The target is a DUF4325 domain-containing protein from Enterobacteriaceae: MSNVTIDFNKLVGATTKKLFAGRANGQEAYNYFNLKQFNTDGKDLIYILMPESIVVSSSYFLGMLEKIIPDYSKPSDFFKVTILDGEQYKEGMLSEFDRAVKRGLRKNAPLF

The starting binder is a nanobody: QVQLVESGGGLVQPGGRLRLSCAASGFTSLGGLSQWYRQSPGTERELVAAINVHFGYTDYGDSVKGRFTISRDNAKTTVYLEMNSLKPEDTATYYCSARRRSQQYWGRGTQVTVSS

Predicted complex (target, then binder):
Amino acid sequence: MSNVTIDFNKLVGATTKKLFAGRANGQEAYNYFNLKQFNTDGKDLIYILMPESIVVSSSYFLGMLEKIIPDYSKPSDFFKVTILDGEQYKEGMLSEFDRAVKRGLRKNAPLF
Amino acid sequence: QVQLVESGGGLVQPGGRLRLSCAASGFTSLGGLSQWYRQSPGTERELVAAINVHFGYTDYGDSVKGRFTISRDNAKTTVYLEMNSLKPEDTATYYCSARRRSQQYWGRGTQVTVSS
């Protein structure tokens, strides 16, 4: 049992302009944050910290979470264990994240 | 200093309604996840409802689904529990909880008693 923290500040270098895009780049973040340790059967939580200065695309979120999201049946199940731990977020970034979760859930659908 | 304060509890007849409020102070926002729990004497504390504040997704315990509604008002830093069709078995102390900064915060609770 362990909560996981996805702290984008650890990925931000000396520059303040950061674009996080690309599914493969998201998959690298999965490994960087050791998200394989997350246990969907337990009471573990995912905390996500994103500074206001970054932009994250839905493909990046999907690459990062695609091995976790399919363990859930619907968005509300995933979002009850996944917490954006900042004060405010841009509506566009929230939409990108929501889109990635919905895409990730569709991978549980039958073959097609 | 972070505080959660519940209000709105009381005595109601079966079939009645109540609206509980959870006001957060010491936060500048509601955070990511807000929850209502309840506990009757001699039982374990149980989750009643949860809301992911940023996305608005909700979840409910089976015993209250369809009767209770969790909501939030980000401008007032407040989470609500609208309780309808109350039953004697809903009698409990109701606790507000919030998860942020990788911690869980609790209110002191408000009593709800459903009795004729």
């Amino acid at each position: 049992m362990s909560n996981v923290t996805i702290d984008f500040n650890k990925l931000v270098g000396a520059t303040t302009k950061k674009l996080f895009a690309g599914r493969a780049n998201g998959q690298e973040a999965y490994n960087y944050f050791n998200l394989k340790q997350f246990n969907t059967d337990g009471k573990d939580l995912i905390y996500i910290l994103m500074p206001e200065s970054i932009v994250v695309s839905s493909s990046y979120f999907l690459g990062m979470l695609e091995k976790i999201i399919p363990d859930y049946s619907k968005p509300s199940d995933f979002f009850k264990v996944t917490i954006l731990d900042g004060e405010q977020y841009k509506e566009g970034m929230l939409s990108e994240f929501d889109r990635a979760v919905k895409r990730g859930l569709r991978k549980n659908a039958p073959l097609f | 200093q972070v505080q959660l304060v519940e209000s709105g509890g009381g005595l109601v007849q079966p079939g009645g309604r109540l609206r509980l409020s959870c006001a957060a102070s010491g936060f500048t926002s509601l955070g990511g996840l807000s929850q209502w729990y309840r506990q009757s004497p001699g039982t374990e504390r149980e989750l009643v409802a949860a809301i992911n504040v940023h996305f608005g997704y909700t979840d409910y315990g089976d015993s209250v689904k369809g009767r209770f509604t969790i909501s939030r008002d980000n401008a007032k830093t407040t989470v609500y529990l609208e309780m309808n069709s109350l039953k004697p078995e809903d009698t409990a102390t109701y606790y507000c909880s919030a998860r942020r900064r990788s911690q869980q915060y609790w209110g002191r609770g408000t009593q709800v008693t459903v009795s004729s």

The site spans strand residues (L45, Y47, L49 and T82 to L84), helical residues (S76, F79, K80, L94, F97 and D98) and a loop from D85 to Y89. Much of it is hydrophobic, but the loop carries the acids D85 and E87. All three of the nanobody's CDR loops reach it. Residues are numbered sequentially along each chain, not by an antibody scheme. Nothing here was measured: every structure and every effect on binding is a model's prediction.

The first mutant, S29A/N52S, is predicted to be beneficial and becomes the working design. In CDR1, alanine gives up the hydrogen bonds that S29 made with the target's E87. In CDR2, serine still rests against the target's F79 but loses asparagine's hydrogen bonds to the backbone of F79 and T82. These losses do not explain the gain, and neither change can be credited alone.

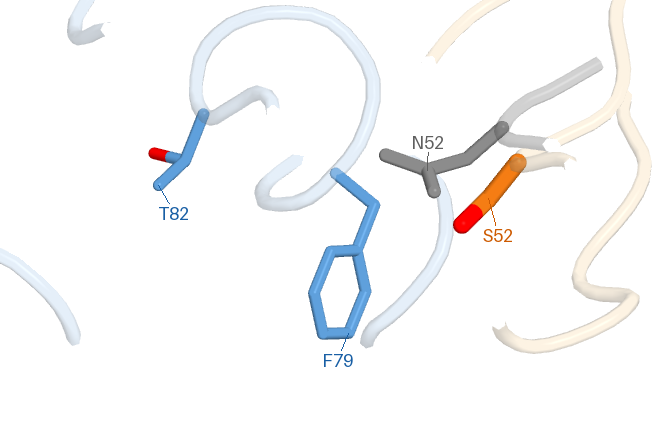
N52S beside the target's F79 and T82, with the old side chain in gray, the new one in orange and target residues in blue. Here and below, any dashes link polar atoms that lie close in one sampled model; only those that persist from model to model count as bonds in the text.

F55Y/Y57Q/T58I is predicted to be strongly deleterious, and the model cannot place it reliably on the target. In the working design, CDR2's F55 sits among the target's F79, L84, L94, F97 and D98. Its neighbor Y57 covers P75, S76 and F79 and hydrogen bonds to D98, while T58 only grazes S76. Adding a hydroxyl at 55 and a polar amide at 57 may suit this largely greasy surface poorly.

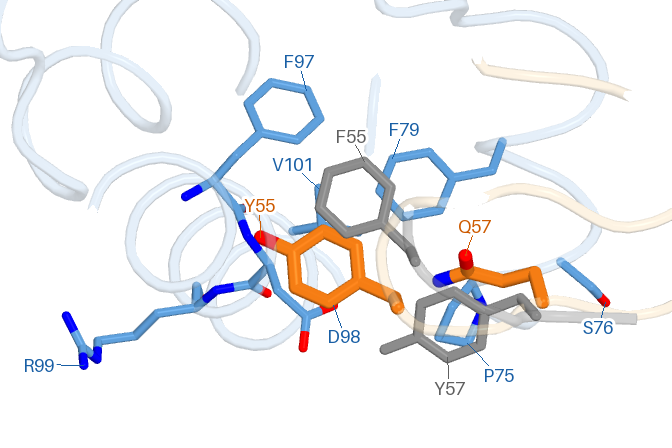
Y57Q and F55Y overlaid on the earlier design's pose, near the target's P75, S76, F79, F97 and D98.

For G32P/R99I, the predicted effect is severely deleterious. The binder's G32 lies at the edge of the target's I83 and L84, and R99 in CDR3 leans on L45 and I83. Proline restricts the backbone and removes its NH, while isoleucine lacks arginine's reach. Either could matter, but there is no dependable structure to show which.

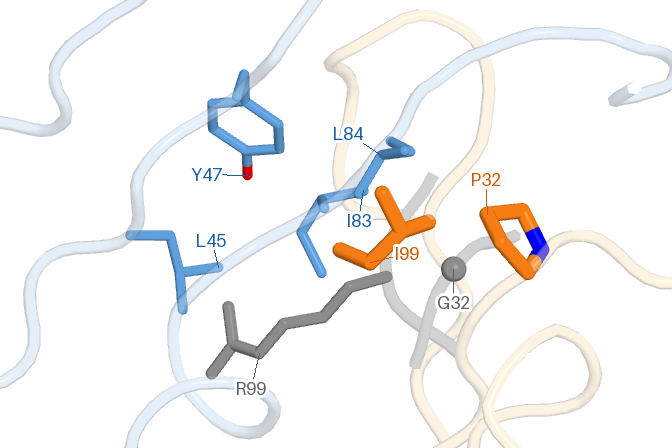
R99I and G32P with the target's L45, Y47, I83 and L84.

L33I/S52D/R99K is also predicted to be highly deleterious, leaving the binding mode uncertain. The binder's L33 contacts the target's K80 and I83, and isoleucine moves its branch closer to the backbone. Lysine keeps the charge of R99 but loses its flat tip. Aspartate at 52 would bring a negative charge beside the target's F79, which could be costly to bury.

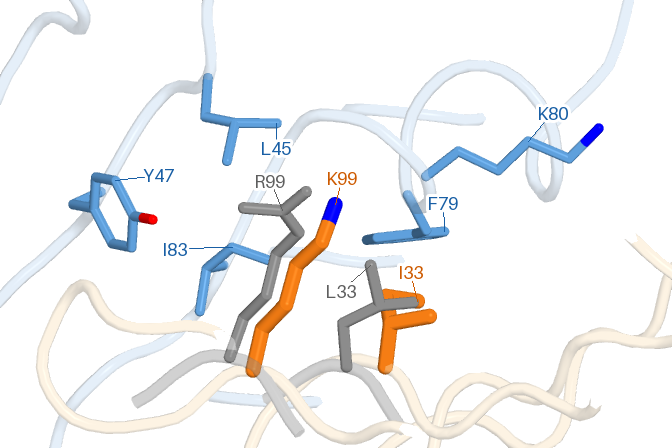
L33I and R99K with the target's L45, Y47, F79, K80 and I83.

The model predicts F55W/R100G to be very deleterious and finds no convincing placement. Tryptophan needs more room than phenylalanine among the target's F79, L84, L94 and F97. Glycine at CDR3 position 100 cannot make arginine's salt bridge to the target's E87. Crowding, the lost charge pair or both may be responsible.

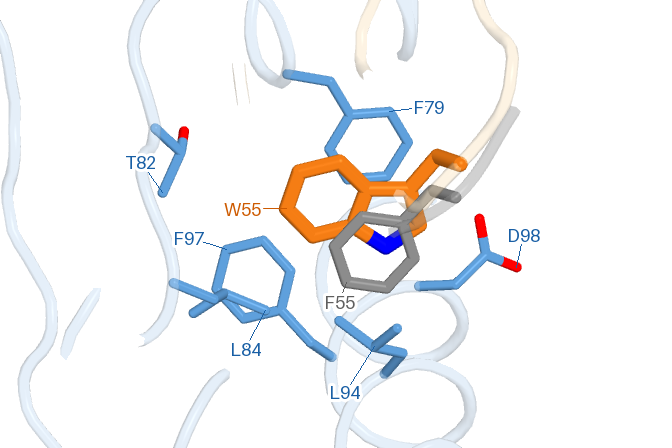
F55W among the target's F79, T82, L84, L94, F97 and D98.

With L33I/D59R, the prediction is strongly deleterious. The binder's D59, in CDR2, forms a salt bridge with the target's K80 but also lies near the like-charged D77. Arginine might suit D77, yet it would face a positive charge at K80, which L33 also touches. The complex is too uncertain to confirm that repulsion.

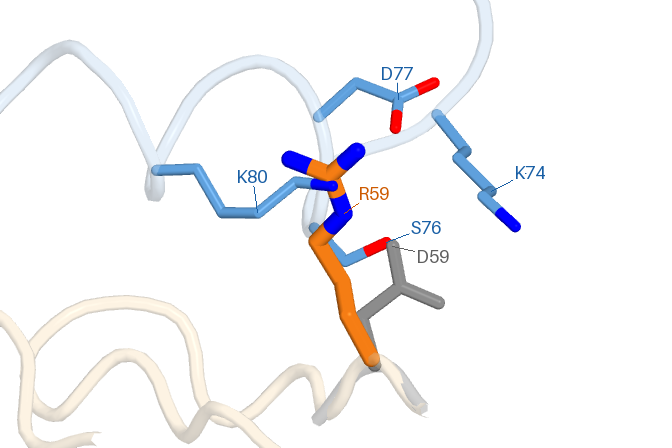
D59R overlaid on the earlier design's pose, near the target's K74, S76, D77 and K80.

H54R/Y57V/S102G is predicted to be heavily deleterious, with no trustworthy pose. In the working design, CDR2's H54 lies against the target's Y89 and L94, and CDR3's S102 touches Y47 while its backbone hydrogen bonds to D85. The mutant puts a longer, charged side chain at 54 and trims both 57 and 102. This result alone cannot separate their effects.

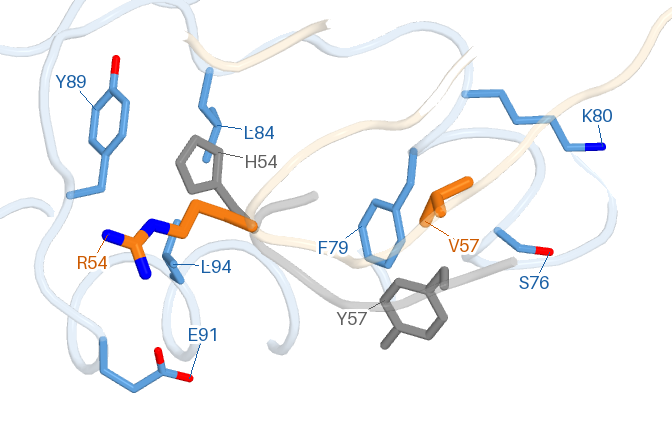
H54R and Y57V with the target's S76, F79, K80, L84, Y89, E91 and L94.

F55L/Y57L comes out as markedly deleterious in the prediction and cannot be docked with confidence. Both CDR2 positions stay hydrophobic, but both lose the rings that met the target's F79. Greasiness alone is apparently not enough here, and leucine may fill the space beside the target's L84, L94 and F97 less well than F55 does.

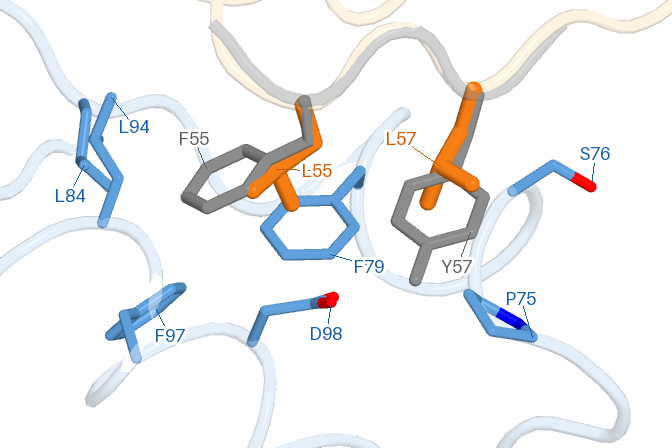
F55L and Y57L overlaid on the earlier design's pose, with the target's P75, S76, F79, L84, L94, F97 and D98.

Y57F/S102K is predicted to be sharply deleterious. Phenylalanine keeps the ring at 57 but drops the hydroxyl that can bond to the target's D98. Lysine puts a long, charged chain where a small serine met the target's Y47. Bulk at 102 is a possible problem, though no settled structure emerges to check it against.

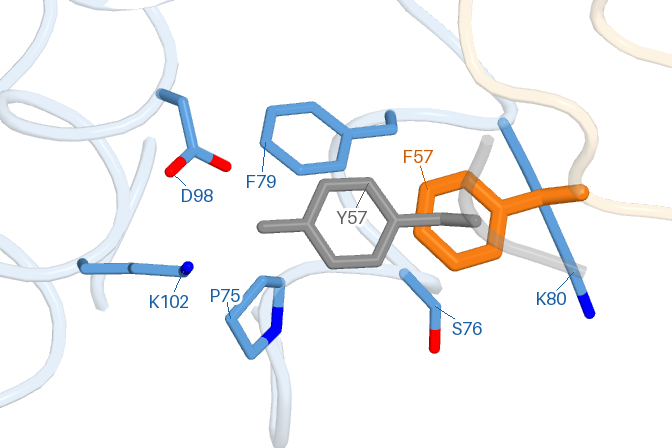
Y57F with the target's P75, S76, F79, K80, D98 and K102.

The predicted effect of F55I/R99K is again strongly deleterious, and the pose is unresolved. Isoleucine replaces the flat ring that meets the target's F79 and F97 with a shorter, branched group, and lysine alters the side chain lying over L45 and I83. Each change preserves broad chemical character, so shape may matter at one or both positions.

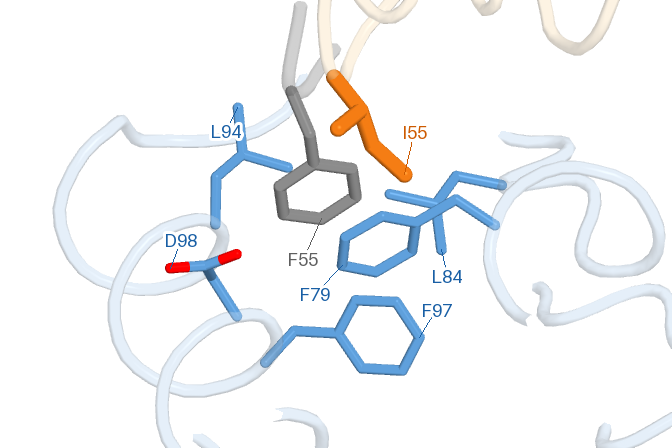
F55I among the target's F79, L84, L94, F97 and D98.

T28I/S52G is predicted to be very deleterious, without a reliable complex. CDR1's T28 only brushes the target's E87 in the working design, and isoleucine offers that acid no polar partner. Glycine removes the side chain touching the target's F79 and may loosen CDR2. Such modest contacts do not readily explain so large a drop.

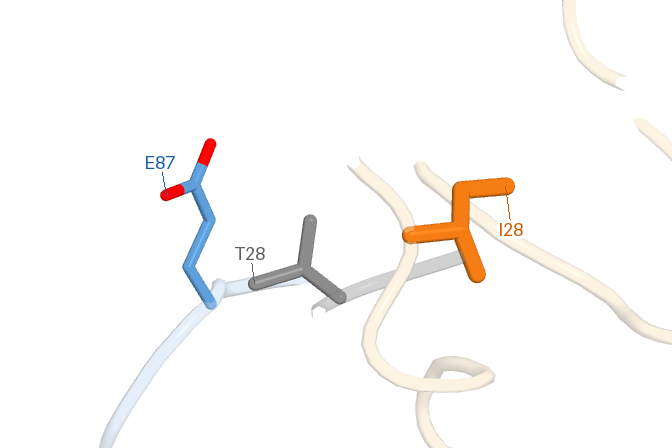
T28I overlaid on the earlier design's pose, beside the target's E87.

For R99E/S102R, the model predicts a severely deleterious effect and no clear binding mode. Glutamate shortens the side chain that spans the target's L45 and I83 and makes it negative, close to an acidic loop. Arginine at 102 could in principle pair with the target's D85, but it may be too large beside Y47.

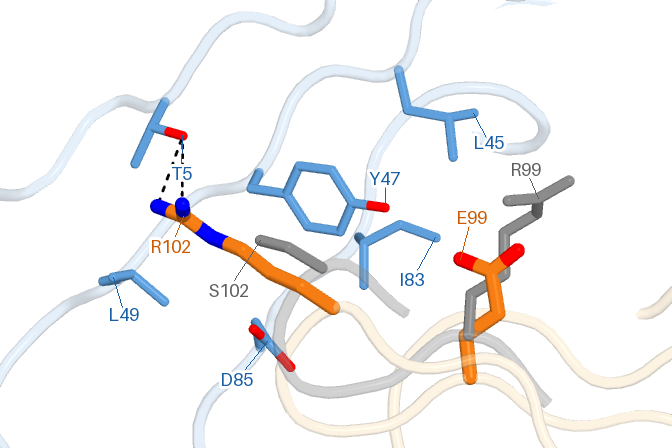
S102R and R99E with the target's T5, L45, Y47, L49, I83 and D85.

S52V/Y57F/R99T is predicted to be highly deleterious, and its placement is doubtful. Valine puts a branched, nonpolar group beside the target's F79, position 57 loses its hydroxyl, and threonine is probably too short to cover L45 and I83 as R99 does. The blame cannot be divided among them.

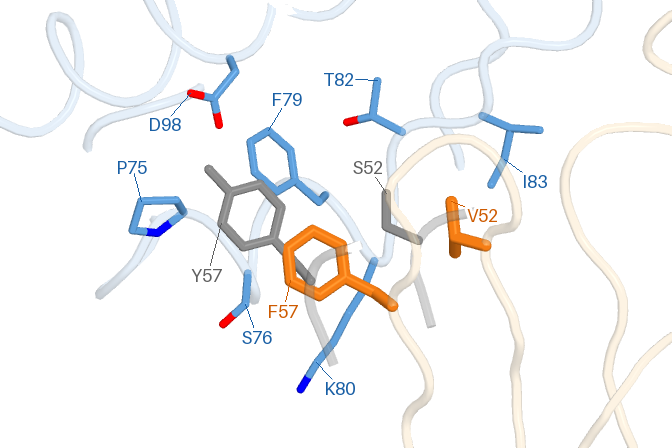
Y57F and S52V with the target's P75, S76, F79, K80, T82, I83 and D98.

H54F/D59V yields a strongly deleterious prediction, with no firm pose. Phenylalanine looks a reasonable match for the target's Y89 and L94, but its side chain cannot hydrogen bond to the nearby loop. Valine gives up the salt bridge to the target's K80. One or both of these CDR2 positions may need a polar group.

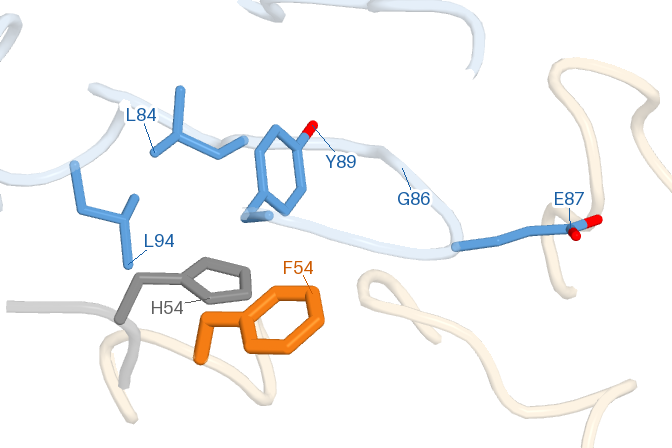
H54F with the target's L84, G86, E87, Y89 and L94.

Y57V/S102G is predicted to be beneficial and becomes the working design. The pose shifts. Valine sits against the target's F79 and K80, without tyrosine's hydrogen bond to D98, and G102 keeps only slight contact with D85. The binder's H54 gains a hydrogen bond to the backbone of L84, and R99 now meets Y47 and D85. Meanwhile, L33 leaves K80, S52 eases off F79, and D59 moves away from the like charge of D77.

The smaller side chains may let the nanobody settle differently. This mutant differs from H54R/Y57V/S102G only at 54, so arginine is what spoiled that combination.

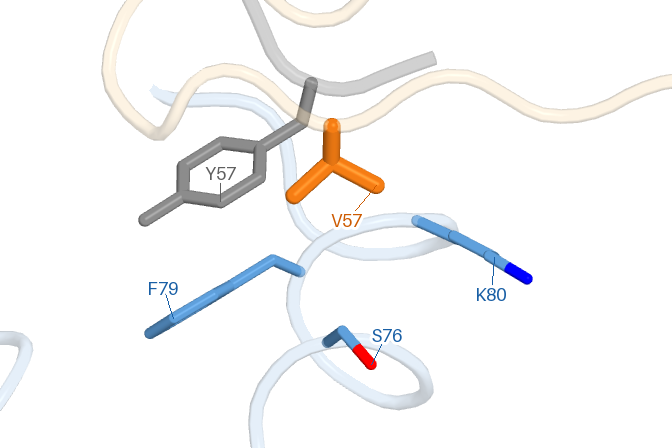
Y57V with the target's S76, F79 and K80, the earlier binder overlaid on this mutant's pose.

G32P/S52N/H54R, built on the new working design, is predicted to be strongly deleterious and lacks a credible pose. Before the changes, the binder's G32 skirts the target from I83 to G86, and S52 lightly touches F79 and I83. H54 hydrogen bonds to the backbone of L84 and G86 and contacts Q88, Y89 and L94. Proline could disturb the close approach of CDR1, but the CDR2 changes confound that reading.

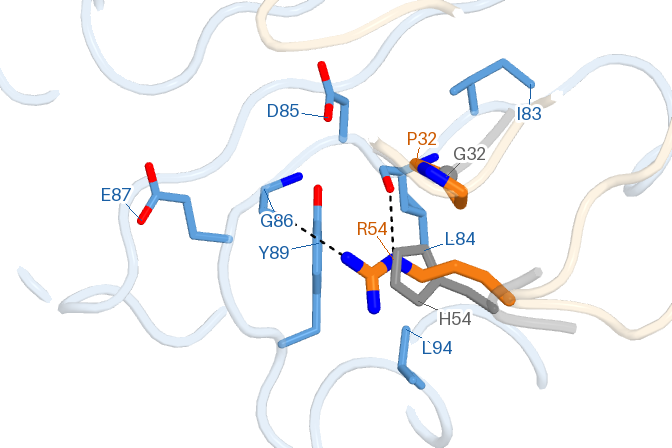
H54R and G32P with the target's I83 to E87, Y89 and L94.

S52N/H54R/T58A is predicted to be beneficial and is carried forward. Asparagine restores the hydrogen bonds to the backbone of the target's F79 and T82 and lies against I83. Arginine hydrogen bonds to the backbone of G86 and E87 while contacting E87, Y89 and L94, a plausible role for a long, positive side chain beside an acidic loop. A58, like the threonine before it, only grazes K80. The binder's V57 also gains contact with S76, and the backbone of G102 bonds to D85.

The effect of R54 evidently depends on its neighbors. The preceding mutant shares N52 and R54, which casts suspicion on G32P, although T58A differs too.

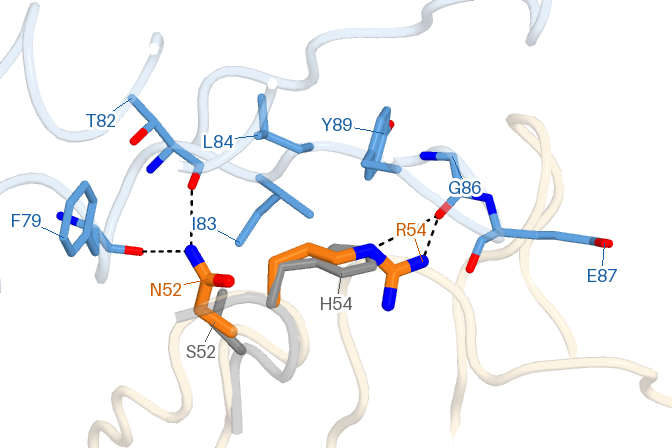
H54R and S52N with the target's F79, T82, I83, L84, G86, E87 and Y89.

The best design overall carries S29A/H54R/Y57V/T58A/S102G, with position 52 back at its original asparagine. It is predicted to be a large improvement on the start, though the modelled interface is only moderately confident.

Its sequence is: QVQLVESGGGLVQPGGRLRLSCAASGFTALGGLSQWYRQSPGTERELVAAINVRFGVADYGDSVKGRFTISRDNAKTTVYLEMNSLKPEDTATYYCSARRRGQQYWGRGTQVTVSS

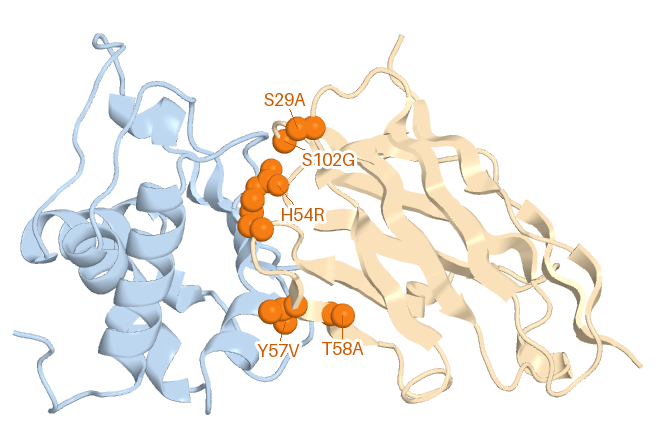
The whole final complex, with the target in pale blue, the binder in pale orange and side chains that differ from the start as orange spheres.

The predictions favor a binder that fills the target's hydrophobic patch and gives its acidic loop polar partners. In CDR2, that means phenylalanine at 55 against the target's F79, L84, L94 and F97, a compact valine at 57 over S76, F79 and K80, and aspartate at 59 beside K80. Asparagine at 52 bonds to the target's backbone, as does arginine at 54, which is favored only in the company of N52 and A58.

In CDR3, the predictions favor R99 against the target's Y47, R100 and R101 in salt bridges with E87, and a small residue at 102 whose backbone can reach D85. CDR1 adds L33 against I83, with hydrogen bonds from T28 to E87 and from the backbone of G32 to D85.

The predictions disfavor replacing the binder's F55, R99, L33 or D59, removing R100, putting proline at 32, and placing a long, positive side chain at 102. Each of those changes came with others, so they are cautions rather than isolated effects.